# Nanobody variants against divalent-cation tolerance protein CutA

The target was the divalent-cation tolerance protein CutA from Verrucomicrobiae.

Target sequence: MEEASDYSIVWVTAPDLKVAHDLVKEVLALHLAACAKIIPGIESHYWWQSQLESASECQIVFKTRKALMAALGEVIQAHHPYEVPECVSVAMQAGLPSYLQWIDQETDQSPTNA

Starting nanobody, numbered sequentially: EVQVVESGGGLVQPGGSLRLSCAASGFSFSRLPVYIAWYRQAPGNQHERVAIILPGGVAAYRDSVKGRFTISRDNAKNTGYLQMNSLKSEDTAVYYCATLWFDYSGGSTLSDYWGQGTQVTVSS

The two are predicted to dock like this:
Amino acid sequence: MEEASDYSIVWVTAPDLKVAHDLVKEVLALHLAACAKIIPGIESHYWWQSQLESASECQIVFKTRKALMAALGEVIQAHHPYEVPECVSVAMQAGLPSYLQWIDQETDQSPTNA
Amino acid sequence: EVQVVESGGGLVQPGGSLRLSCAASGFSFSRLPVYIAWYRQAPGNQHERVAIILPGGVAAYRDSVKGRFTISRDNAKNTGYLQMNSLKSEDTAVYYCATLWFDYSGGSTLSDYWGQGTQVTVSS
């Protein structure tokens, strides 16, 4: 395993699969992340307006380069239906060298060749 | 008719500067959430993304140009820009402007329009 300090995992919560698919499709089409996983059927528990709330939601997990996190965040902010969407990152500690290289390649690509 | 036209390329010495322009017509940066990206291709190489600027103004850069290049946009003029400072011989390439937007209606598709490119040559 190789140190991966230039890479990040970004967690985004979506209210349903349609929102999750739309966000993932835009982020990946722009190559702002290398991949995304969608975990449907998560159960969220949180404080909102001094009440303990719960909801059934989807979790999106992106893998990307640290340098792209601000751009990814702007896409989420612009298109997410929530006023306060969960969009947080965790630094990668380590990864297989070939996997990290693949992230570099996929986040450096054009959506089309000119 | 949709058009994207790059300009501002040329021959420059190492350490010099150029400003590339990307003029779009047939659609509006003010009416669509347009992403502007600059790509470059040197002979024998694949395209690489140099910089991207989002509708809200957030920018990201290829590591090799960060701190030397600045992407910007003027939505009122329907134009994007790439300011290239401290140019090096490895920056020699054809530079392409791409305009992109994602249409969430009608199947969630990416629309993209590209210019024909402008040559940048960094040589002593």

All structures and binding outcomes described here are computed predictions, with no experimental measurements behind them.

Round 1. Per the model, F102E in the binder's CDR3 probably lowered affinity sharply relative to the starting design, the initial baseline. F102 had rested against target K25, E26 and A29, whereas the variant could not be placed with confidence. Glutamate removed an aromatic surface and introduced a negative charge that target E26 may have repelled.

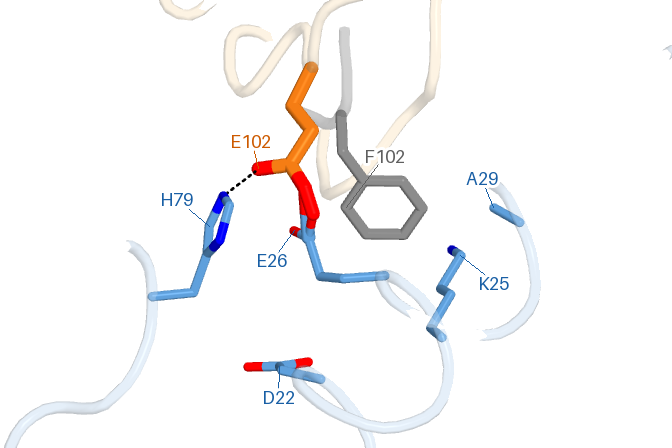
F102E, with the old side chain in gray, the new one in orange, and target D22, K25, E26, A29 and H79 in blue. In every panel, a dashed line is a polar contact in that particular model; the text follows the consensus of the predictions, so the two can differ.

Round 2. Model output for F102P indicated greatly impaired binding. No reliable complex emerged once the ring beside target K25, E26 and A29 was replaced. Proline may have distorted the loop, but the failure of an uncharged replacement also suggested that the phenylalanine itself mattered.

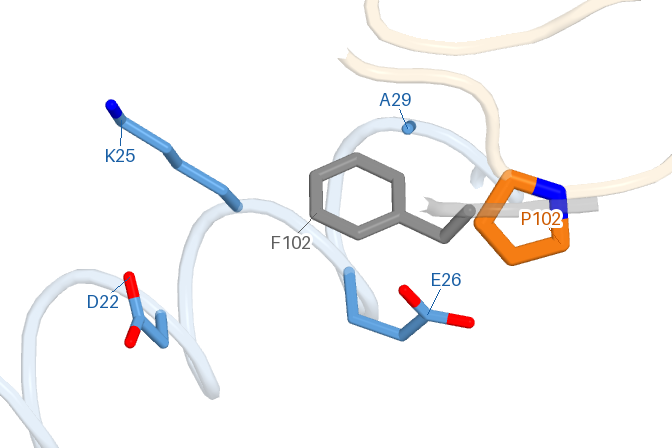
F102P with target D22, K25, E26 and A29.

Round 3. L100F, within the binder's CDR3, was predicted to disfavor binding. Like leucine, phenylalanine lay against target L30 and P111, but neighboring contacts shifted. Binder F102 traded target K25 for L30, binder L110 reached target T112 and N113, and binder Y104 lost its packing with target D22 and E26. The larger ring may have displaced the loop.

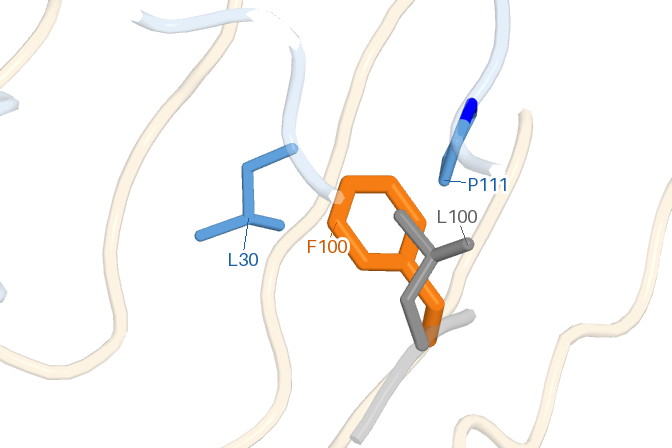
L100F with target L30 and P111.

Round 4. Per the model, S108P in CDR3 probably boosted affinity, and the variant became the baseline. Serine had hydrogen-bonded to target D22, whereas proline lay along the target helix at D22, K25 and E26. Broader packing and a stiffer loop plausibly outweighed the lost bond. Among other shifts, binder Y35 gained a hydrogen bond to target H79, binder E48 was no longer near the like-charged target D108, and binder L100 lost contact with target L30.

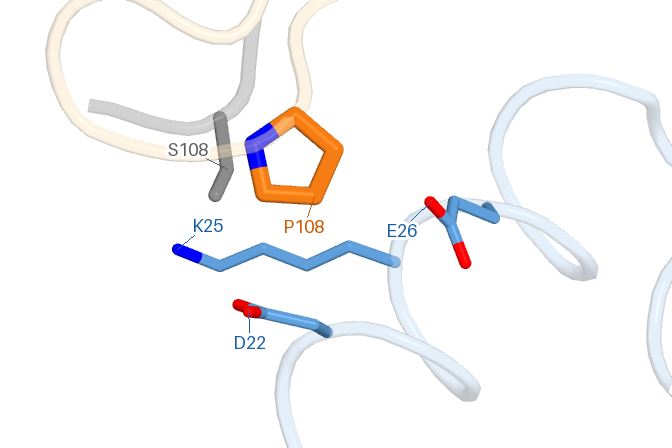
S108P with target D22, K25 and E26.

Round 5. Model output for L54Y/A60Y in CDR2 showed severely impaired binding. Binder L54 had sat against target A71 and E74, while binder A60 had only grazed target A67, L68 and A71. The variant had no dependable binding geometry. Two tyrosines may have been too bulky for this helix face, although their effects were not separated.

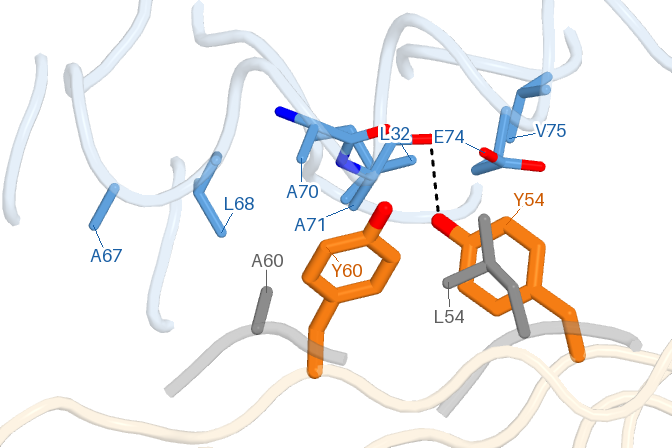
L54Y/A60Y with target L32, A67, L68, A70, A71, E74 and V75.

Round 6. F102R, within the binding region of CDR3, strongly disfavored predicted binding. In the baseline, F102 covered target E26 and L30; with arginine, the binder's placement became uncertain. Even a charge complementary to E26 did not substitute for phenylalanine, which, together with rounds 1 and 2, implied a need for a large nonpolar surface.

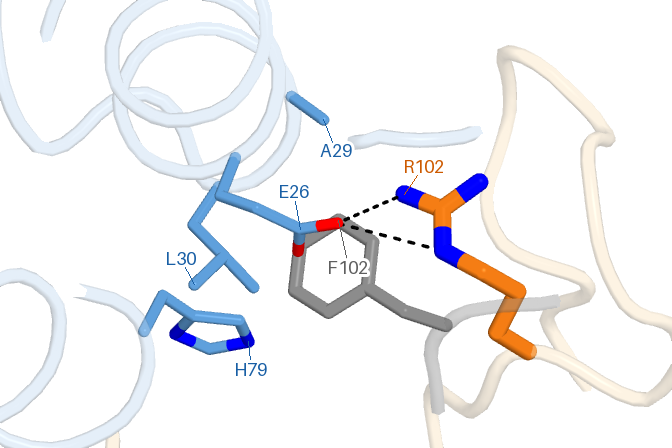
F102R with target E26, A29, L30 and H79.

Round 7. Per the model, L54N in CDR2 probably caused a large drop in affinity. Leucine had contacted target A71 and E74, and no convincing complex was obtained without it. Asparagine is similar in size but polar, so the result pointed to hydrophobic packing as the role of L54.

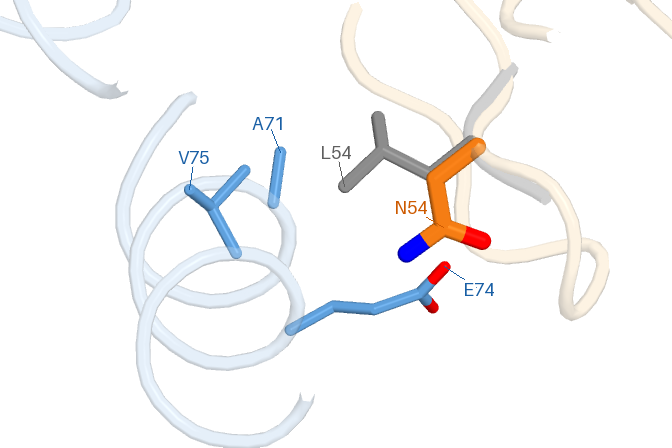
L54N, superimposed on the earlier design's pose, with target A71, E74 and V75.

Round 8. Model output for V58T in CDR2 indicated improved binding, and the mutation joined S108P in the baseline. Threonine preserved valine's packing with target A70, A71 and E74 and its backbone hydrogen bond to E74, while adding a side-chain hydrogen bond to that glutamate. The gain likely came from supplying a hydroxyl with little change in shape.

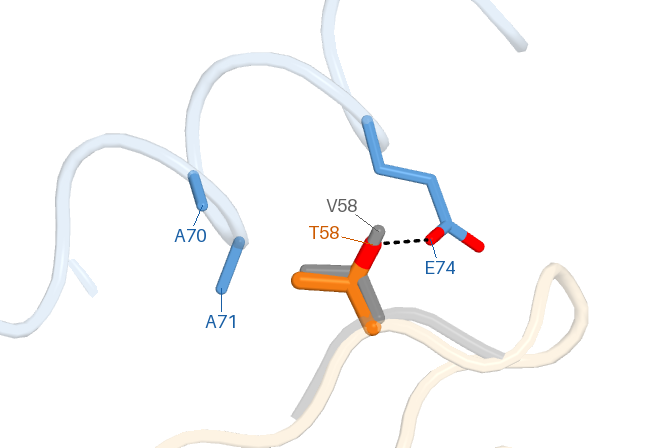
V58T with target A70, A71 and E74.

Round 9. S111N in CDR3 had an essentially neutral influence on predicted binding and was not retained. Neither serine nor asparagine made a persistent contact with the target, consistent with tolerance of a small polar exchange here.

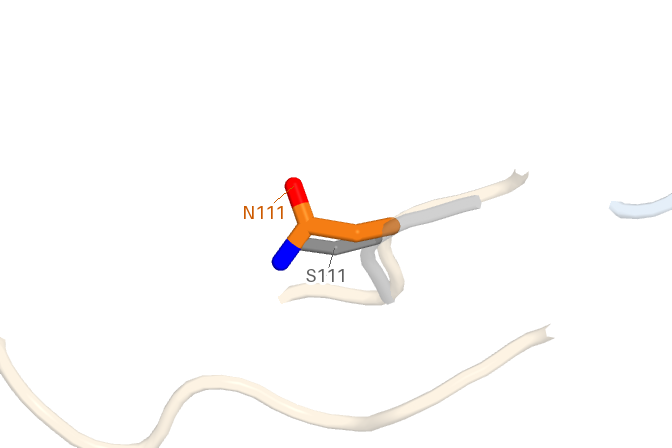
S111N, with no target residue near enough to be drawn.

Round 10. Per the model, A60I/L110Y probably lowered affinity substantially. In CDR2, isoleucine turned alanine's marginal contact into packing against target L68 and A71. In CDR3, tyrosine kept leucine's contact with target A29 but not with L30. Binder Y35 gained a hydrogen bond to target E26, and binder Y104 exchanged its bond to target H79 for one to the D22 backbone. Binder T58 lost its packing with target E74, and binder D63 its salt bridge with target R65. Added bulk may have shifted the interface, but neither mutation was tested alone.

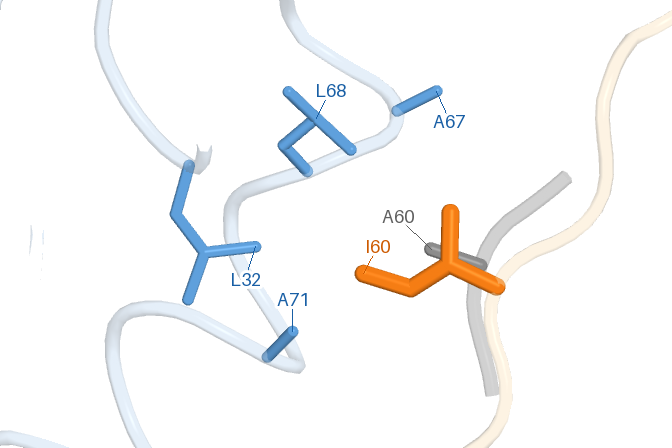
A60I with target L32, A67, L68 and A71.

Round 11. Model output for A59T/L100I showed improved binding, and both mutations entered the baseline. Binder position 59, in CDR2, had no lasting target contact before or after. In CDR3, L100 had been touching only target P111, whereas isoleucine also reached L30. Binder Y35 and Y39 gained hydrogen bonds to target E26 and the Q109 backbone, respectively. Against this, binder L110 left target L30, and binder D63 lost its salt bridge with target R65 and approached the like-charged D6. A better fit of isoleucine was a plausible explanation, though a contribution from A59T could not be excluded.

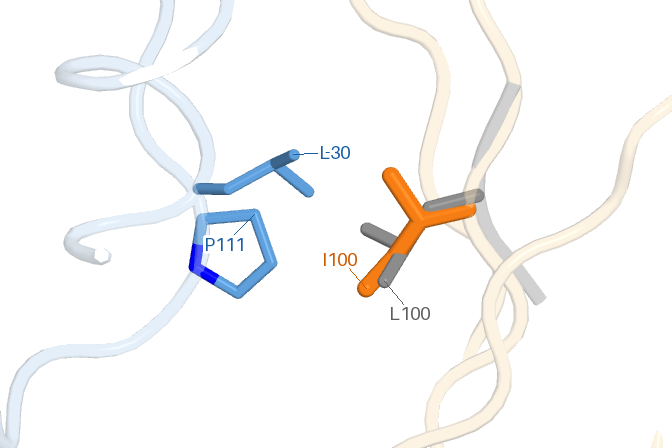
L100I with target L30 and P111.

Round 12. S28T/I100F was predicted to disfavor binding. Binder position 28, in CDR1, made no stable target contact with either side chain. F100 kept isoleucine's contacts with target L30 and P111, but binder L110 came away from target A29. The mutations were not separated, although the agreement with round 3 suggested that phenylalanine was too large at position 100.

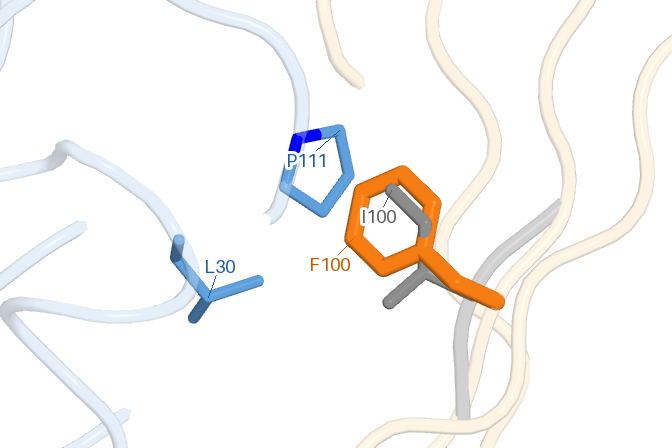
I100F with target L30 and P111.

Round 13. Per the model, G107L in CDR3 probably lowered affinity. Glycine had only brushed target D22, and leucine formed no consistent contact, so the contacts explained little. The loop may have needed glycine's backbone freedom just ahead of binder P108.

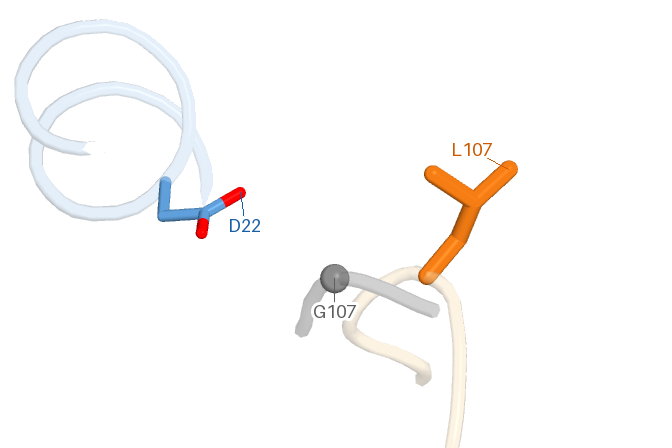
G107L with target D22.

Round 14. Model output for L54R/Y104R indicated greatly impaired binding. In CDR2, L54 had lain against target A71 and E74; in CDR3, Y104 had both packed against and hydrogen-bonded to target E26 and H79. The variant could not be positioned reliably. Arginines apparently did not replace these interactions despite the nearby glutamates, but the share of each mutation was unknown.

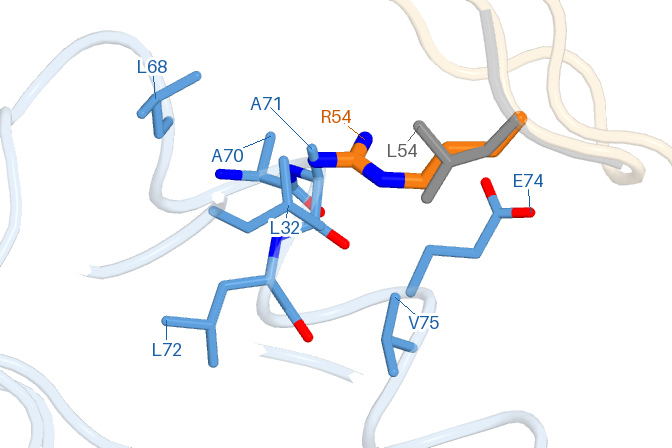
L54R, superimposed on the earlier design's pose, with target L32, L68, A70, A71, L72, E74 and V75.

Round 15. D112E, in CDR3 at the edge of the binding region, disfavored predicted binding. Aspartate had made glancing contact with target P111, while glutamate held no steady contact. Binder Y39 and L110 lost backbone-mediated hydrogen bonds with target Q109 and N113, respectively, and binder Y35 switched its bond from target E26 to H79. The longer side chain may have indirectly loosened the hold on the target's C-terminal loop.

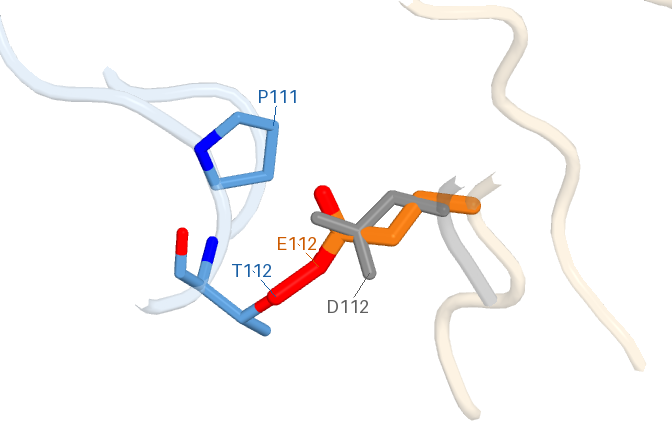
D112E with target P111 and T112.

Round 16. Per the model, P55E in CDR2 probably lowered affinity sharply. Both side chains only skimmed target E74, and binder Y35 lost contact with target V75. These small changes did not account for so large an effect; repulsion from E74 or loss of proline's backbone constraint may have contributed.

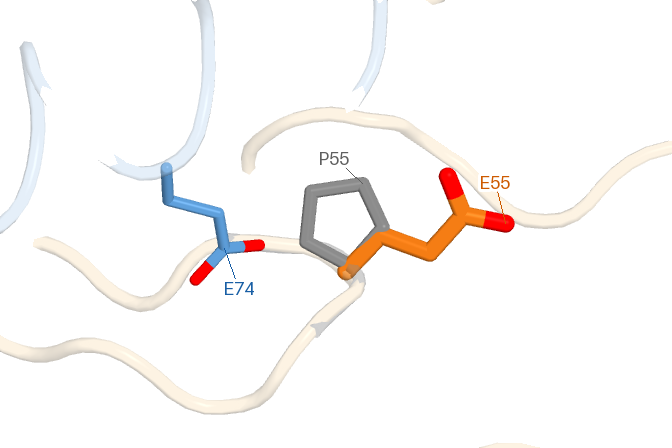
P55E with target E74.

The best design overall was the baseline established in round 11. It carried V58T/A59T/L100I/S108P, had a confidently modelled interface, and was predicted to bind far better than the starting nanobody.

Final sequence: EVQVVESGGGLVQPGGSLRLSCAASGFSFSRLPVYIAWYRQAPGNQHERVAIILPGGTTAYRDSVKGRFTISRDNAKNTGYLQMNSLKSEDTAVYYCATIWFDYSGGPTLSDYWGQGTQVTVSS

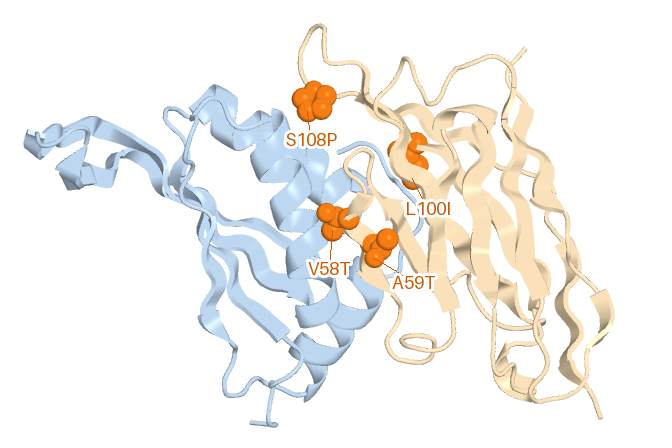
The final complex, with the target in pale blue, the binder in pale orange, and side chains that differ from the start as orange spheres.

Overall, the predictions favored a binder that engaged three parts of CutA. Along the target helix spanning D22 to L30, they favored a large nonpolar ring at binder position 102 and glycine followed by proline at 107 and 108, with binder Y35 and Y104 hydrogen-bonding to target E26. On the helix bearing target A71 and E74, they favored leucine at binder position 54, proline at 55, and a compact hydrogen-bond donor, threonine, at 58. At the target's C-terminal loop, they preferred an aliphatic residue at binder position 100, where isoleucine bridged target P111 and L30. Binder L110 and the framework residues Y39, R49, R62 and W114 also held this loop, although the framework was never varied.

The predictions argued against charged replacements at binder positions 55 and 102, proline at 102, a polar residue at 54, phenylalanine at 100, and a longer acid at 112. Larger residues at 60 and 110 and arginine at 54 and 104 were also disfavored, but were tested only in paired mutations. Close-fitting side chains that preserved nonpolar packing generally fared better in the model than added bulk or charge.